# Substitutions in a minibinder against a YlbF family regulator

Target, a YlbF family regulator from a Syntrophomonadaceae bacterium: MSTNPYDNAHELSRSILQSEIFNNYLQTKKELDRKPASRDKVLEFRNRQMVVNRAHVTGEEVPADFIRQLSLDFAKLNQEKDIAAFFNAEAEFINMFNDIQEIIRQSIDKVLSE

Starting binder, 74 residues in three helices: SKSLLEKALQIFKWQFFMLLIEMGENMSDEEQLKAIRRFKKTIREVTKGESSPEIDRMLRRLDRLEKAVKRRMQ

Backbone model:
């Protein structure tokens, strides 16, 4: 077991890239990319999500109806098989990534918040 | 509806993922603090009247991020 955090970070990265979660995500992205019309729908949806993230940075108000409409549009997109497979695989990857980030951050924050 | 709430939560998880990336690369501490606070407000407004372990977990993660940024600014 290495005590060098840089070595452990490289090993963590390798384990993420070798995981079933990440490789399934890549496979669904590849299948989505074979259908430009579906891929473009996903890209347009992601652009609208980024409007919300930018608004949080700039302070521009985001109407609740905008988020409600995103949720409705997301549900419609999930009716297409290849889009749904991509979104589900991406959600699993994001859960794993967010959990790993939280493990690292919380360990350090716990010590520093004393 | 419960189905629309699940979709909103999945949307928020992606947005949280993107916020973490942006905080690591291109945001000042002041921008980070404001973005975190506004994101929490958006989640509370959209999920008002609903309770779930997923909502609670996301808000707790954002609370911890906010405290860490405030500490760094001092």
């Amino acid at each position: 077991m290495s005590t060098n955090p840089y070595d452990n970070a490289h090993e963590l990265s390798r384990s993420i890239l070798q995981s079933e979660i990440f490789n399934n995500y890549l496979q669904t992205k590849k299948e989505l990319d074979r259908k430009p019309a579906s891929r473009d729908k996903v890209l347009e949806f992601r652009n609208r999500q980024m409007v919300v993230n930018r608004a949080h940075v700039t302070g521009e108000e985001v109407p609740a109806d905008f988020i409600r409409q995103l949720s409705l549009d997301f549900a419609k997109l999930n009716q297409e098989k290849d889009i749904a497979a991509f979104f589900n695989a991406e959600a699993e990857f994001i859960n794993m990534f967010n959990d790993i980030q939280e493990i690292i951050r919380q360990s350090i924050d716990k010590v520093l918040s004393e | 509806s419960k189905s629309l709430l699940e979709k909103a939560l999945q949307i928020f998880k992606w947005q949280f993922f993107m916020l973490l990336i942006e905080m690591g690369e291109n945001m000042s501490d002041e921008e980070q603090l404001k973005a975190i606070r506004r994101f929490k407000k958006t989640i509370r407004e959209v999920t008002k009247g609903e309770s779930s372990p997923e909502i609670d977990r996301m808000l707790r993660r954002l609370d911890r991020l906010e405290k860490a940024v405030k500490r760094r600014m001092q």

The site was mostly helical. Binder helix 1 lay across target F45, Q49, M50, F74 and I94, helix 2 met target H56, V57 and I67, and helix 3 reached target D99, E102 and R105. All structures and outcomes here came from computation, with nothing measured in an assay. Each design was built on and compared with the template, the best design up to that point.

## S3A + Q15L

In the S3A + Q15L variant, the binder's predicted hold on the target was stronger. Both positions lay in helix 1, where neither S3 nor A3 made steady contact. Q15 had hydrogen-bonded to the target's Q49 backbone. L15 gave this up but still rested against target V52 and N53, a patch that may suit a nonpolar side chain. Both substitutions entered the template.

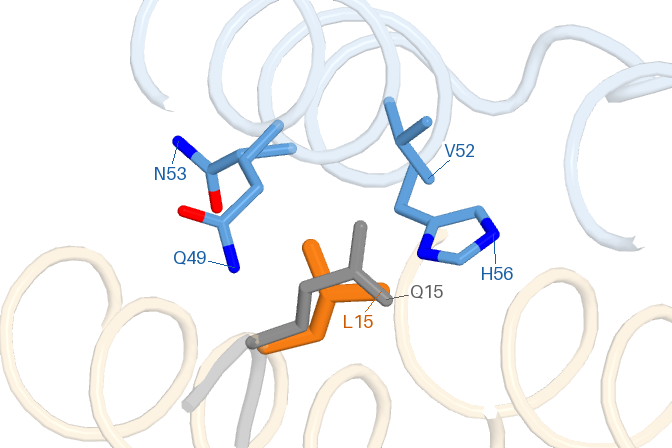
Q15L beside target Q49, V52, N53 and H56, with the old side chain gray, the new one orange and the target's residues blue. Here and below, any dashes link polar atoms that lie close in one sampled model; only those that persist from model to model count as bonds in the text.

## F16V + R64Y

With F16V + R64Y, the modelled hold was looser. The smaller V16 lost phenylalanine's contact with target N98. In helix 3, R64 had formed a salt bridge with target E102 and a hydrogen bond with Q106, whereas uncharged Y64 only leaned on target R105. Either loss could have mattered.

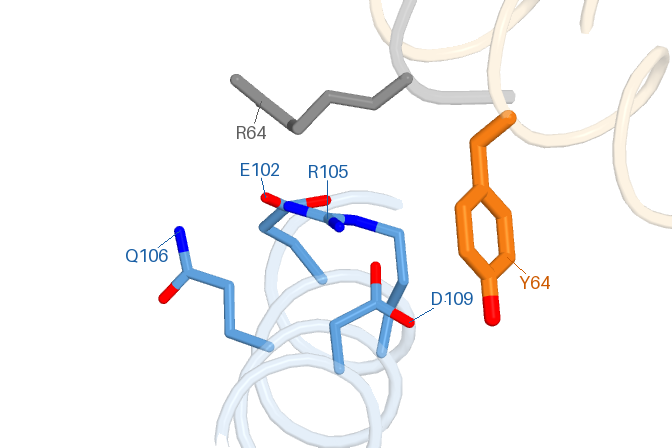
R64Y with target E102, R105, Q106 and D109.

## K7A + V46A

The model suggested that K7A + V46A left affinity about where it was. In helix 1, A7 kept target S71 and F74 but no longer reached A75. In helix 2, A46 kept target I67 and lost A64. Both contacts seemed dispensable, and the template stayed.

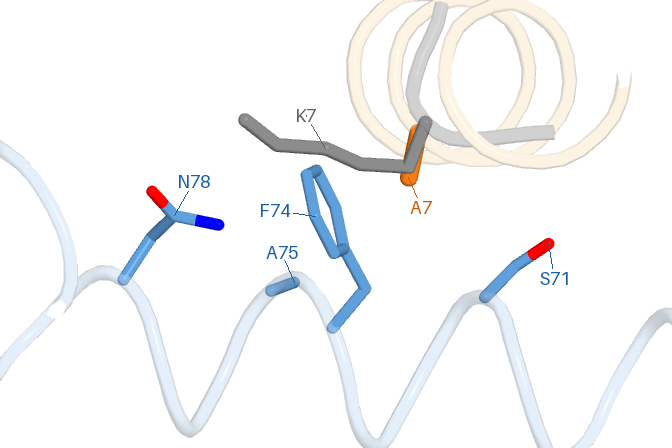
K7A with target S71, F74, A75 and N78.

## L4N + E22Y

Bearing L4N + E22Y, the binder was predicted to bind less strongly. Near the start of helix 1, L4 had nestled against target S71 and L72, which polar N4 only grazed. Binder Y22 touched target V57, as E22 had. Lost nonpolar packing was a plausible cost, though the tyrosine could not be excluded.

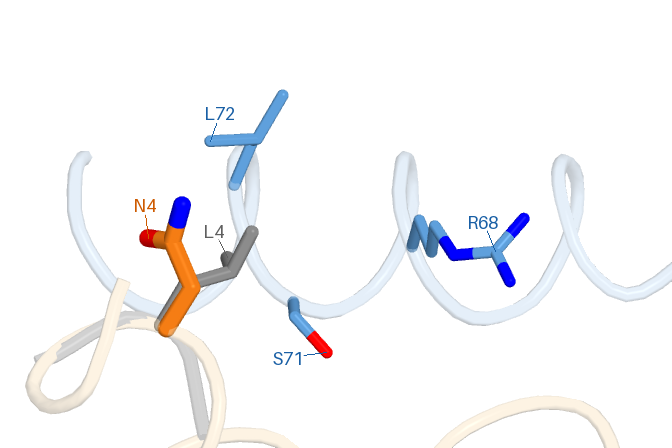
L4N with target R68, S71 and L72.

## F16K + R57A

In the F16K + R57A variant, the computed hold was essentially unchanged. Binder K16 lost the contact with target N98, and position 57 in helix 3 had no steady partner before or after. F16 thus appeared dispensable, making R64Y the likelier cause of the F16V + R64Y result.

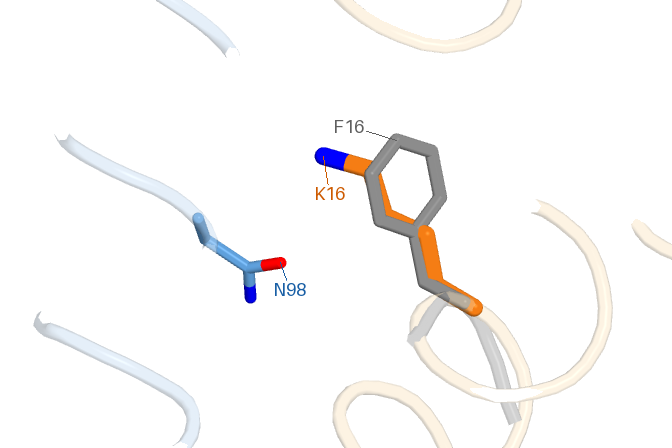
F16K with target N98.

## I11N + R61F

The predicted effect of I11N + R61F was a looser hold. Binder I11 had sat among target F45, L70, S71 and F74, a largely hydrophobic pocket. N11 traded all that packing for a hydrogen bond to target Q49, probably a poor exchange. In helix 3, F61 still touched target E102 but could not keep arginine's salt bridge to D99.

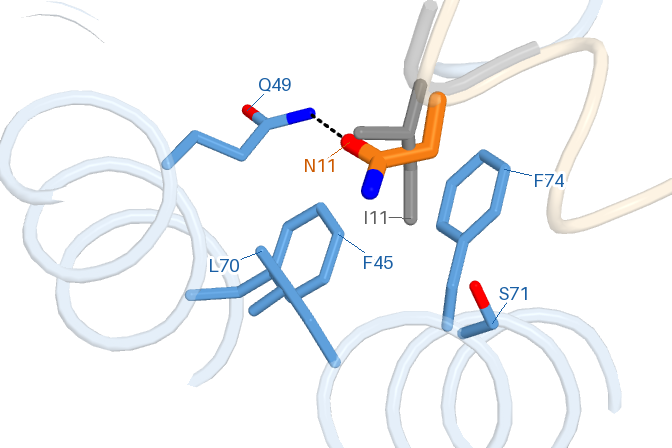
I11N with target F45, Q49, L70, S71 and F74.

## K7S + E22Y

The model suggested that K7S + E22Y lowered affinity. Binder S7 kept target S71 and F74 and lost A75, just like the tolerated alanine. Y22 again lay against target V57. Suspicion fell on the recurring tyrosine, although its contacts offered no explanation.

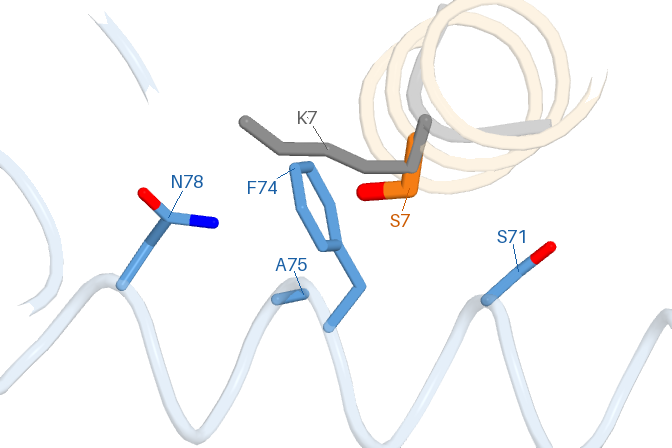
K7S with target S71, F74, A75 and N78.

## E31Q + R71K

Bearing E31Q + R71K, the binder was expected to bind about as strongly as the template. In helix 2, E31 had only brushed target V57, and Q31 had no steady contact. Late in helix 3, K71 touched target S113 in place of arginine's salt bridge to D109, suggesting that this peripheral ion pair contributed little.

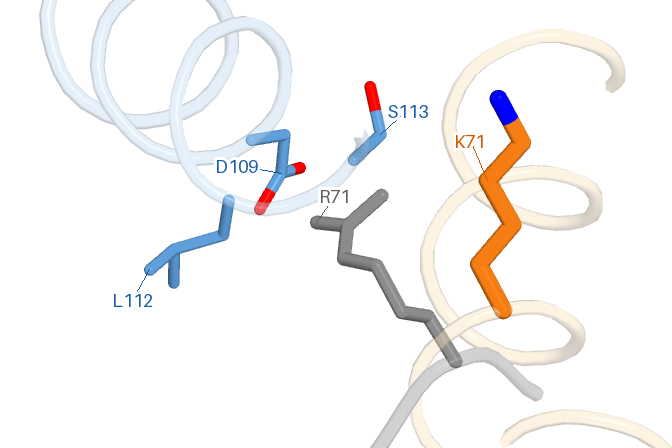
R71K with target D109, L112 and S113.

## L65F + A68L

In the L65F + A68L variant, the predicted hold was weaker. Binder F65 lay against target R105, as leucine had. L68 also met R105, whereas alanine had just skimmed target D109, and binder R71 lost its salt bridge. Two larger side chains may have crowded this face of helix 3.

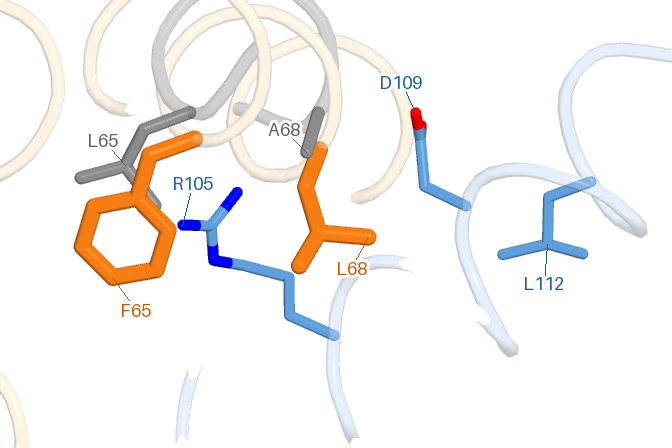
L65F and A68L with target R105, D109 and L112.

## A8K + L65S

With A8K + L65S, the modelled hold was far looser. In helix 1, K8 pressed against target S71, which alanine had scarcely reached. S65 lost most of leucine's contact with target R105, and binder F17 and L20 lost packing too. A long, charged residue at 8 or a small, polar one at 65 may have unsettled the helices, but neither was tested alone.

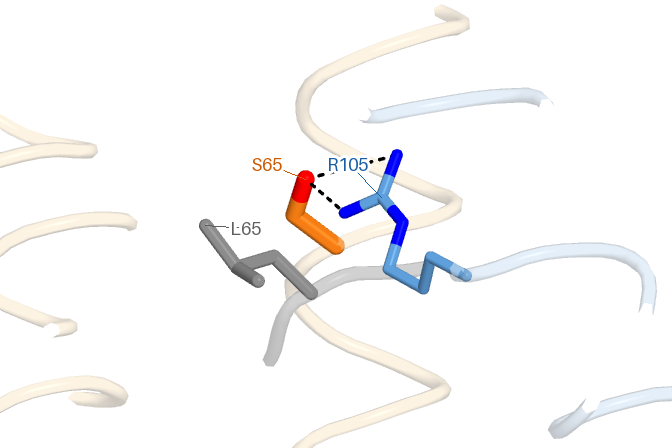
L65S with target R105.

## K13I + M18S

The model suggested that K13I + M18S reduced affinity. In helix 1, K13 had hydrogen-bonded to target N95, and M18 had rested on target M50. Neither replacement made steady contact. The binder also adopted a different pose, so the result could not be assigned to one lost interaction.

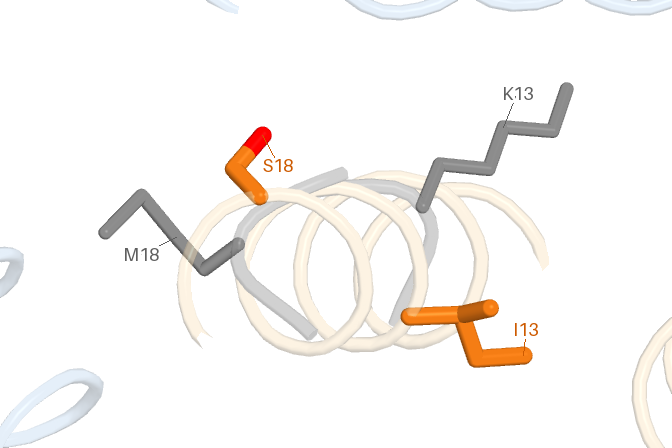
K13I and M18S, with the old binder laid onto the new pose and no target residue close enough to be drawn.

## R57E + A68S

Bearing R57E + A68S, the binder had roughly unchanged predicted affinity. Binder position 57 stayed clear of the target despite its reversed charge. S68 gained a hydrogen bond to target D109, while binder R64 lost one to target Q106. A small polar residue fitted at 68 without evident benefit.

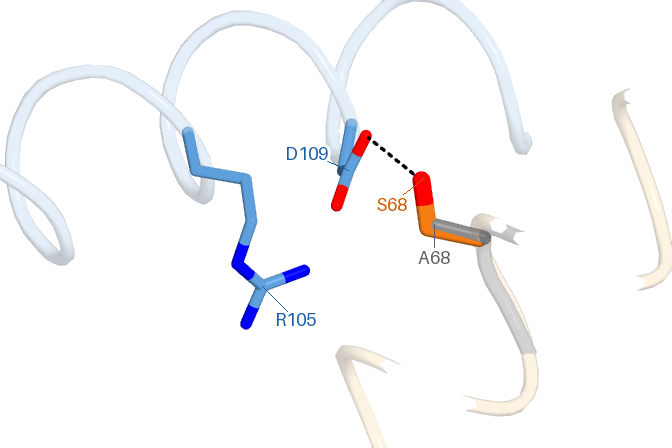
A68S with target R105 and D109.

## E22Y + E45W

In the E22Y + E45W variant, the computed hold was weaker. Binder Y22 now met target M50 instead of V57. In helix 2, E45 had sat near the like-charged target E61 and made a backbone hydrogen bond to target R68. W45 had neither interaction and lay against target A64. Removing the apparent repulsion did not rescue this E22Y design.

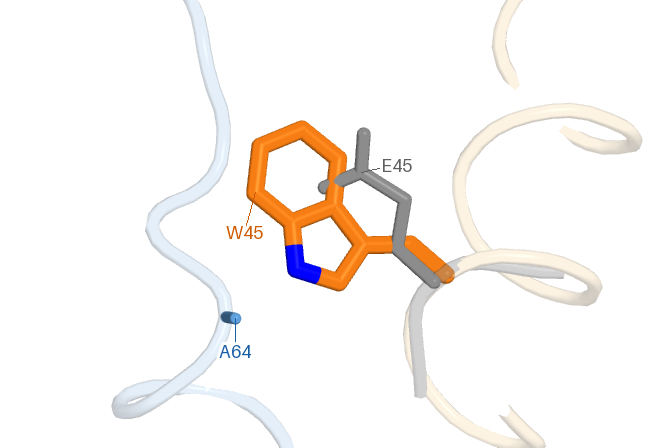
E45W with target A64.

## K13R + L20E

K13R + L20E left the predicted hold neither tighter nor looser. Binder R13 lost lysine's hydrogen bond to target N95, and E20 only grazed target N98 and Q101, where leucine had packed against Q101. Binder M18 also left target M50, and R61 lost its salt bridge to target D99. None of these contacts seemed essential, which pointed to I11N in the I11N + R61F result.

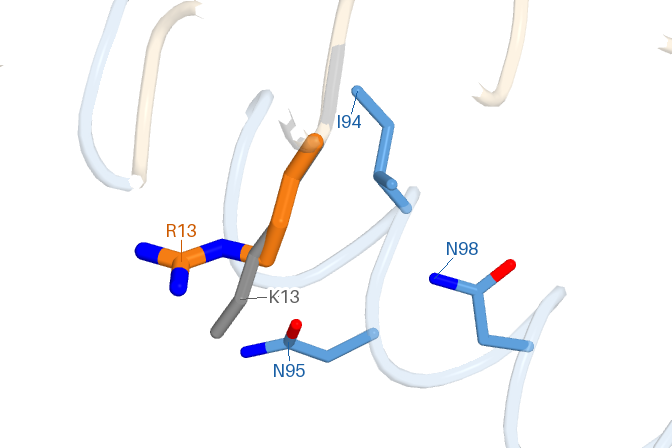
K13R with target I94, N95 and N98.

## K7P + V46A

The model suggested that K7P + V46A kept affinity near the template's. Binder P7 retained target S71 and F74 without A75, and A46 again retained only target I67. Proline usually disrupts helices, but was perhaps tolerated this near the start of helix 1.

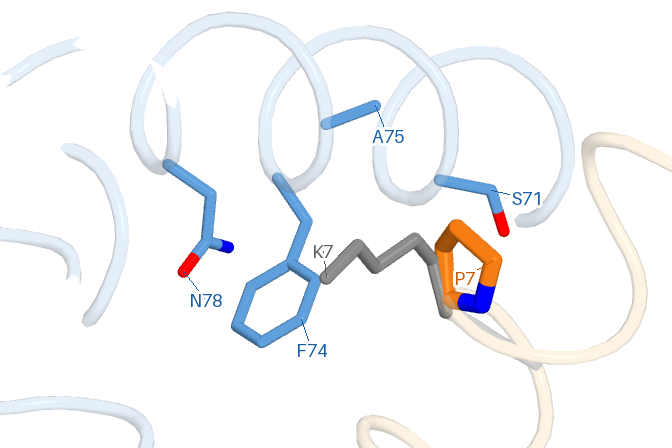
K7P with target S71, F74, A75 and N78.

## W14R + F17R

Bearing W14R + F17R, the binder was predicted to bind more strongly. In the middle of helix 1, W14 had lain against target R46, Q49, M50 and I94. R14 instead packed among target F45, Q49, F74 and F87, hydrogen-bonded to Q49 and formed a salt bridge with E90, despite the nearby positive R46. Binder F17 had touched target F93, I94 and F97, whereas R17 met A91 and I94 and made a backbone hydrogen bond to N98.

The pose shifted, and binder L4 left target S71 and L72. Arginine's long stem and charged tip probably suited this mixed aromatic and polar surface, although the two substitutions were not separated. Both entered the template.

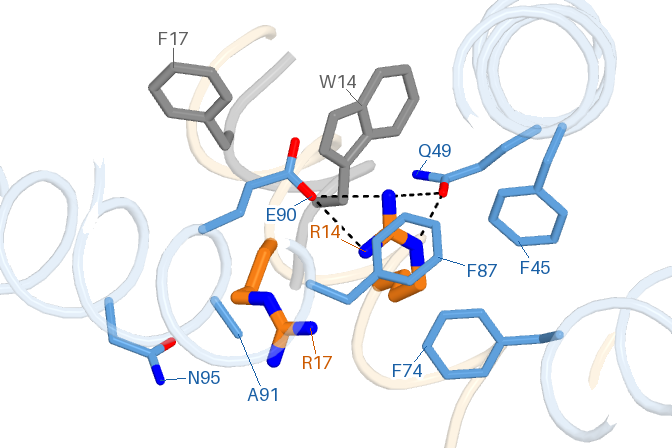
W14R and F17R with target F45, Q49, F74, F87, E90, A91 and N95.

## L15R + R17D

In the L15R + R17D variant, the predicted hold was far weaker. Binder L15 had rested on target V52, and R17 on target A91 and I94. No reliable pose emerged, so new contacts could not be read. Charge at 15 or a short acid at 17 may have suited those nonpolar partners poorly.

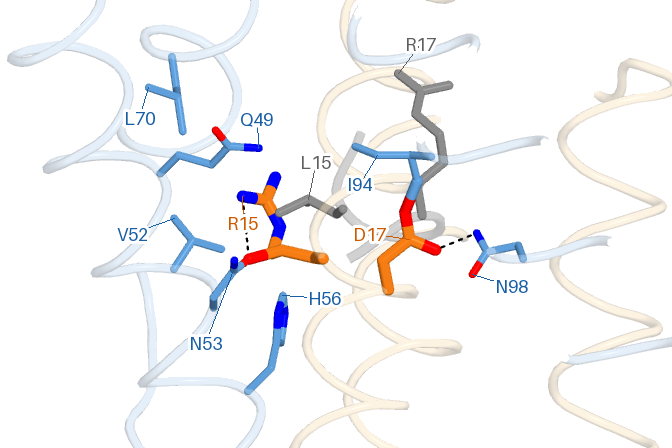
L15R and R17D with target Q49, V52, N53, H56, L70, I94 and N98.

## The best design and what the predictions favored

The best design carried S3A + W14R + Q15L + F17R. It ranked above the starting binder, and its interface was predicted with confidence.

Final sequence: SKALLEKALQIFKRLFRMLLIEMGENMSDEEQLKAIRRFKKTIREVTKGESSPEIDRMLRRLDRLEKAVKRRMQ

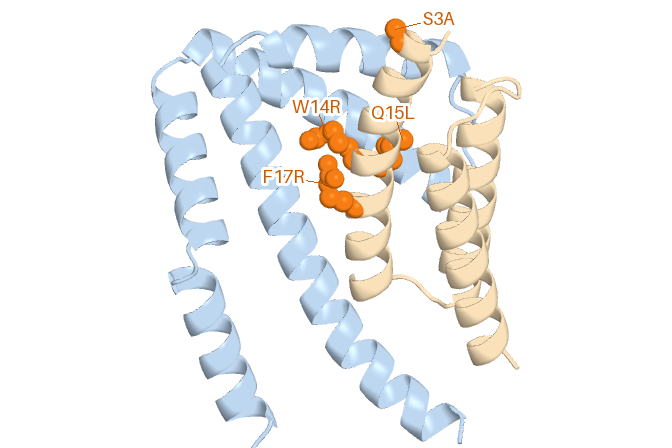
The whole final complex, with the target pale blue, the binder pale orange and side chains that differ from the start as orange spheres.

The predictions favored an interface carried by binder helix 1. They preferred a hydrophobic residue at 11 for the target's F45, L70 and F74 pocket, arginine at 14 reaching target Q49 and E90, leucine at 15 against target V52, and arginine at 17 along target A91 and I94. In helix 2, binder R38, F39 and T42 surrounded target H56, though these were never varied. Helix 3 made little contact in the final pose, and binder positions 7, 16, 46 and 57 had tolerated change in the earlier one.

The predictions argued against a polar residue at binder position 11, tyrosine at 22 or 64, replacing L65 with phenylalanine or serine, lysine at 8, and arginine at 15 with aspartate at 17. Because every substitution was tested in a pair, each of these preferences remained an inference.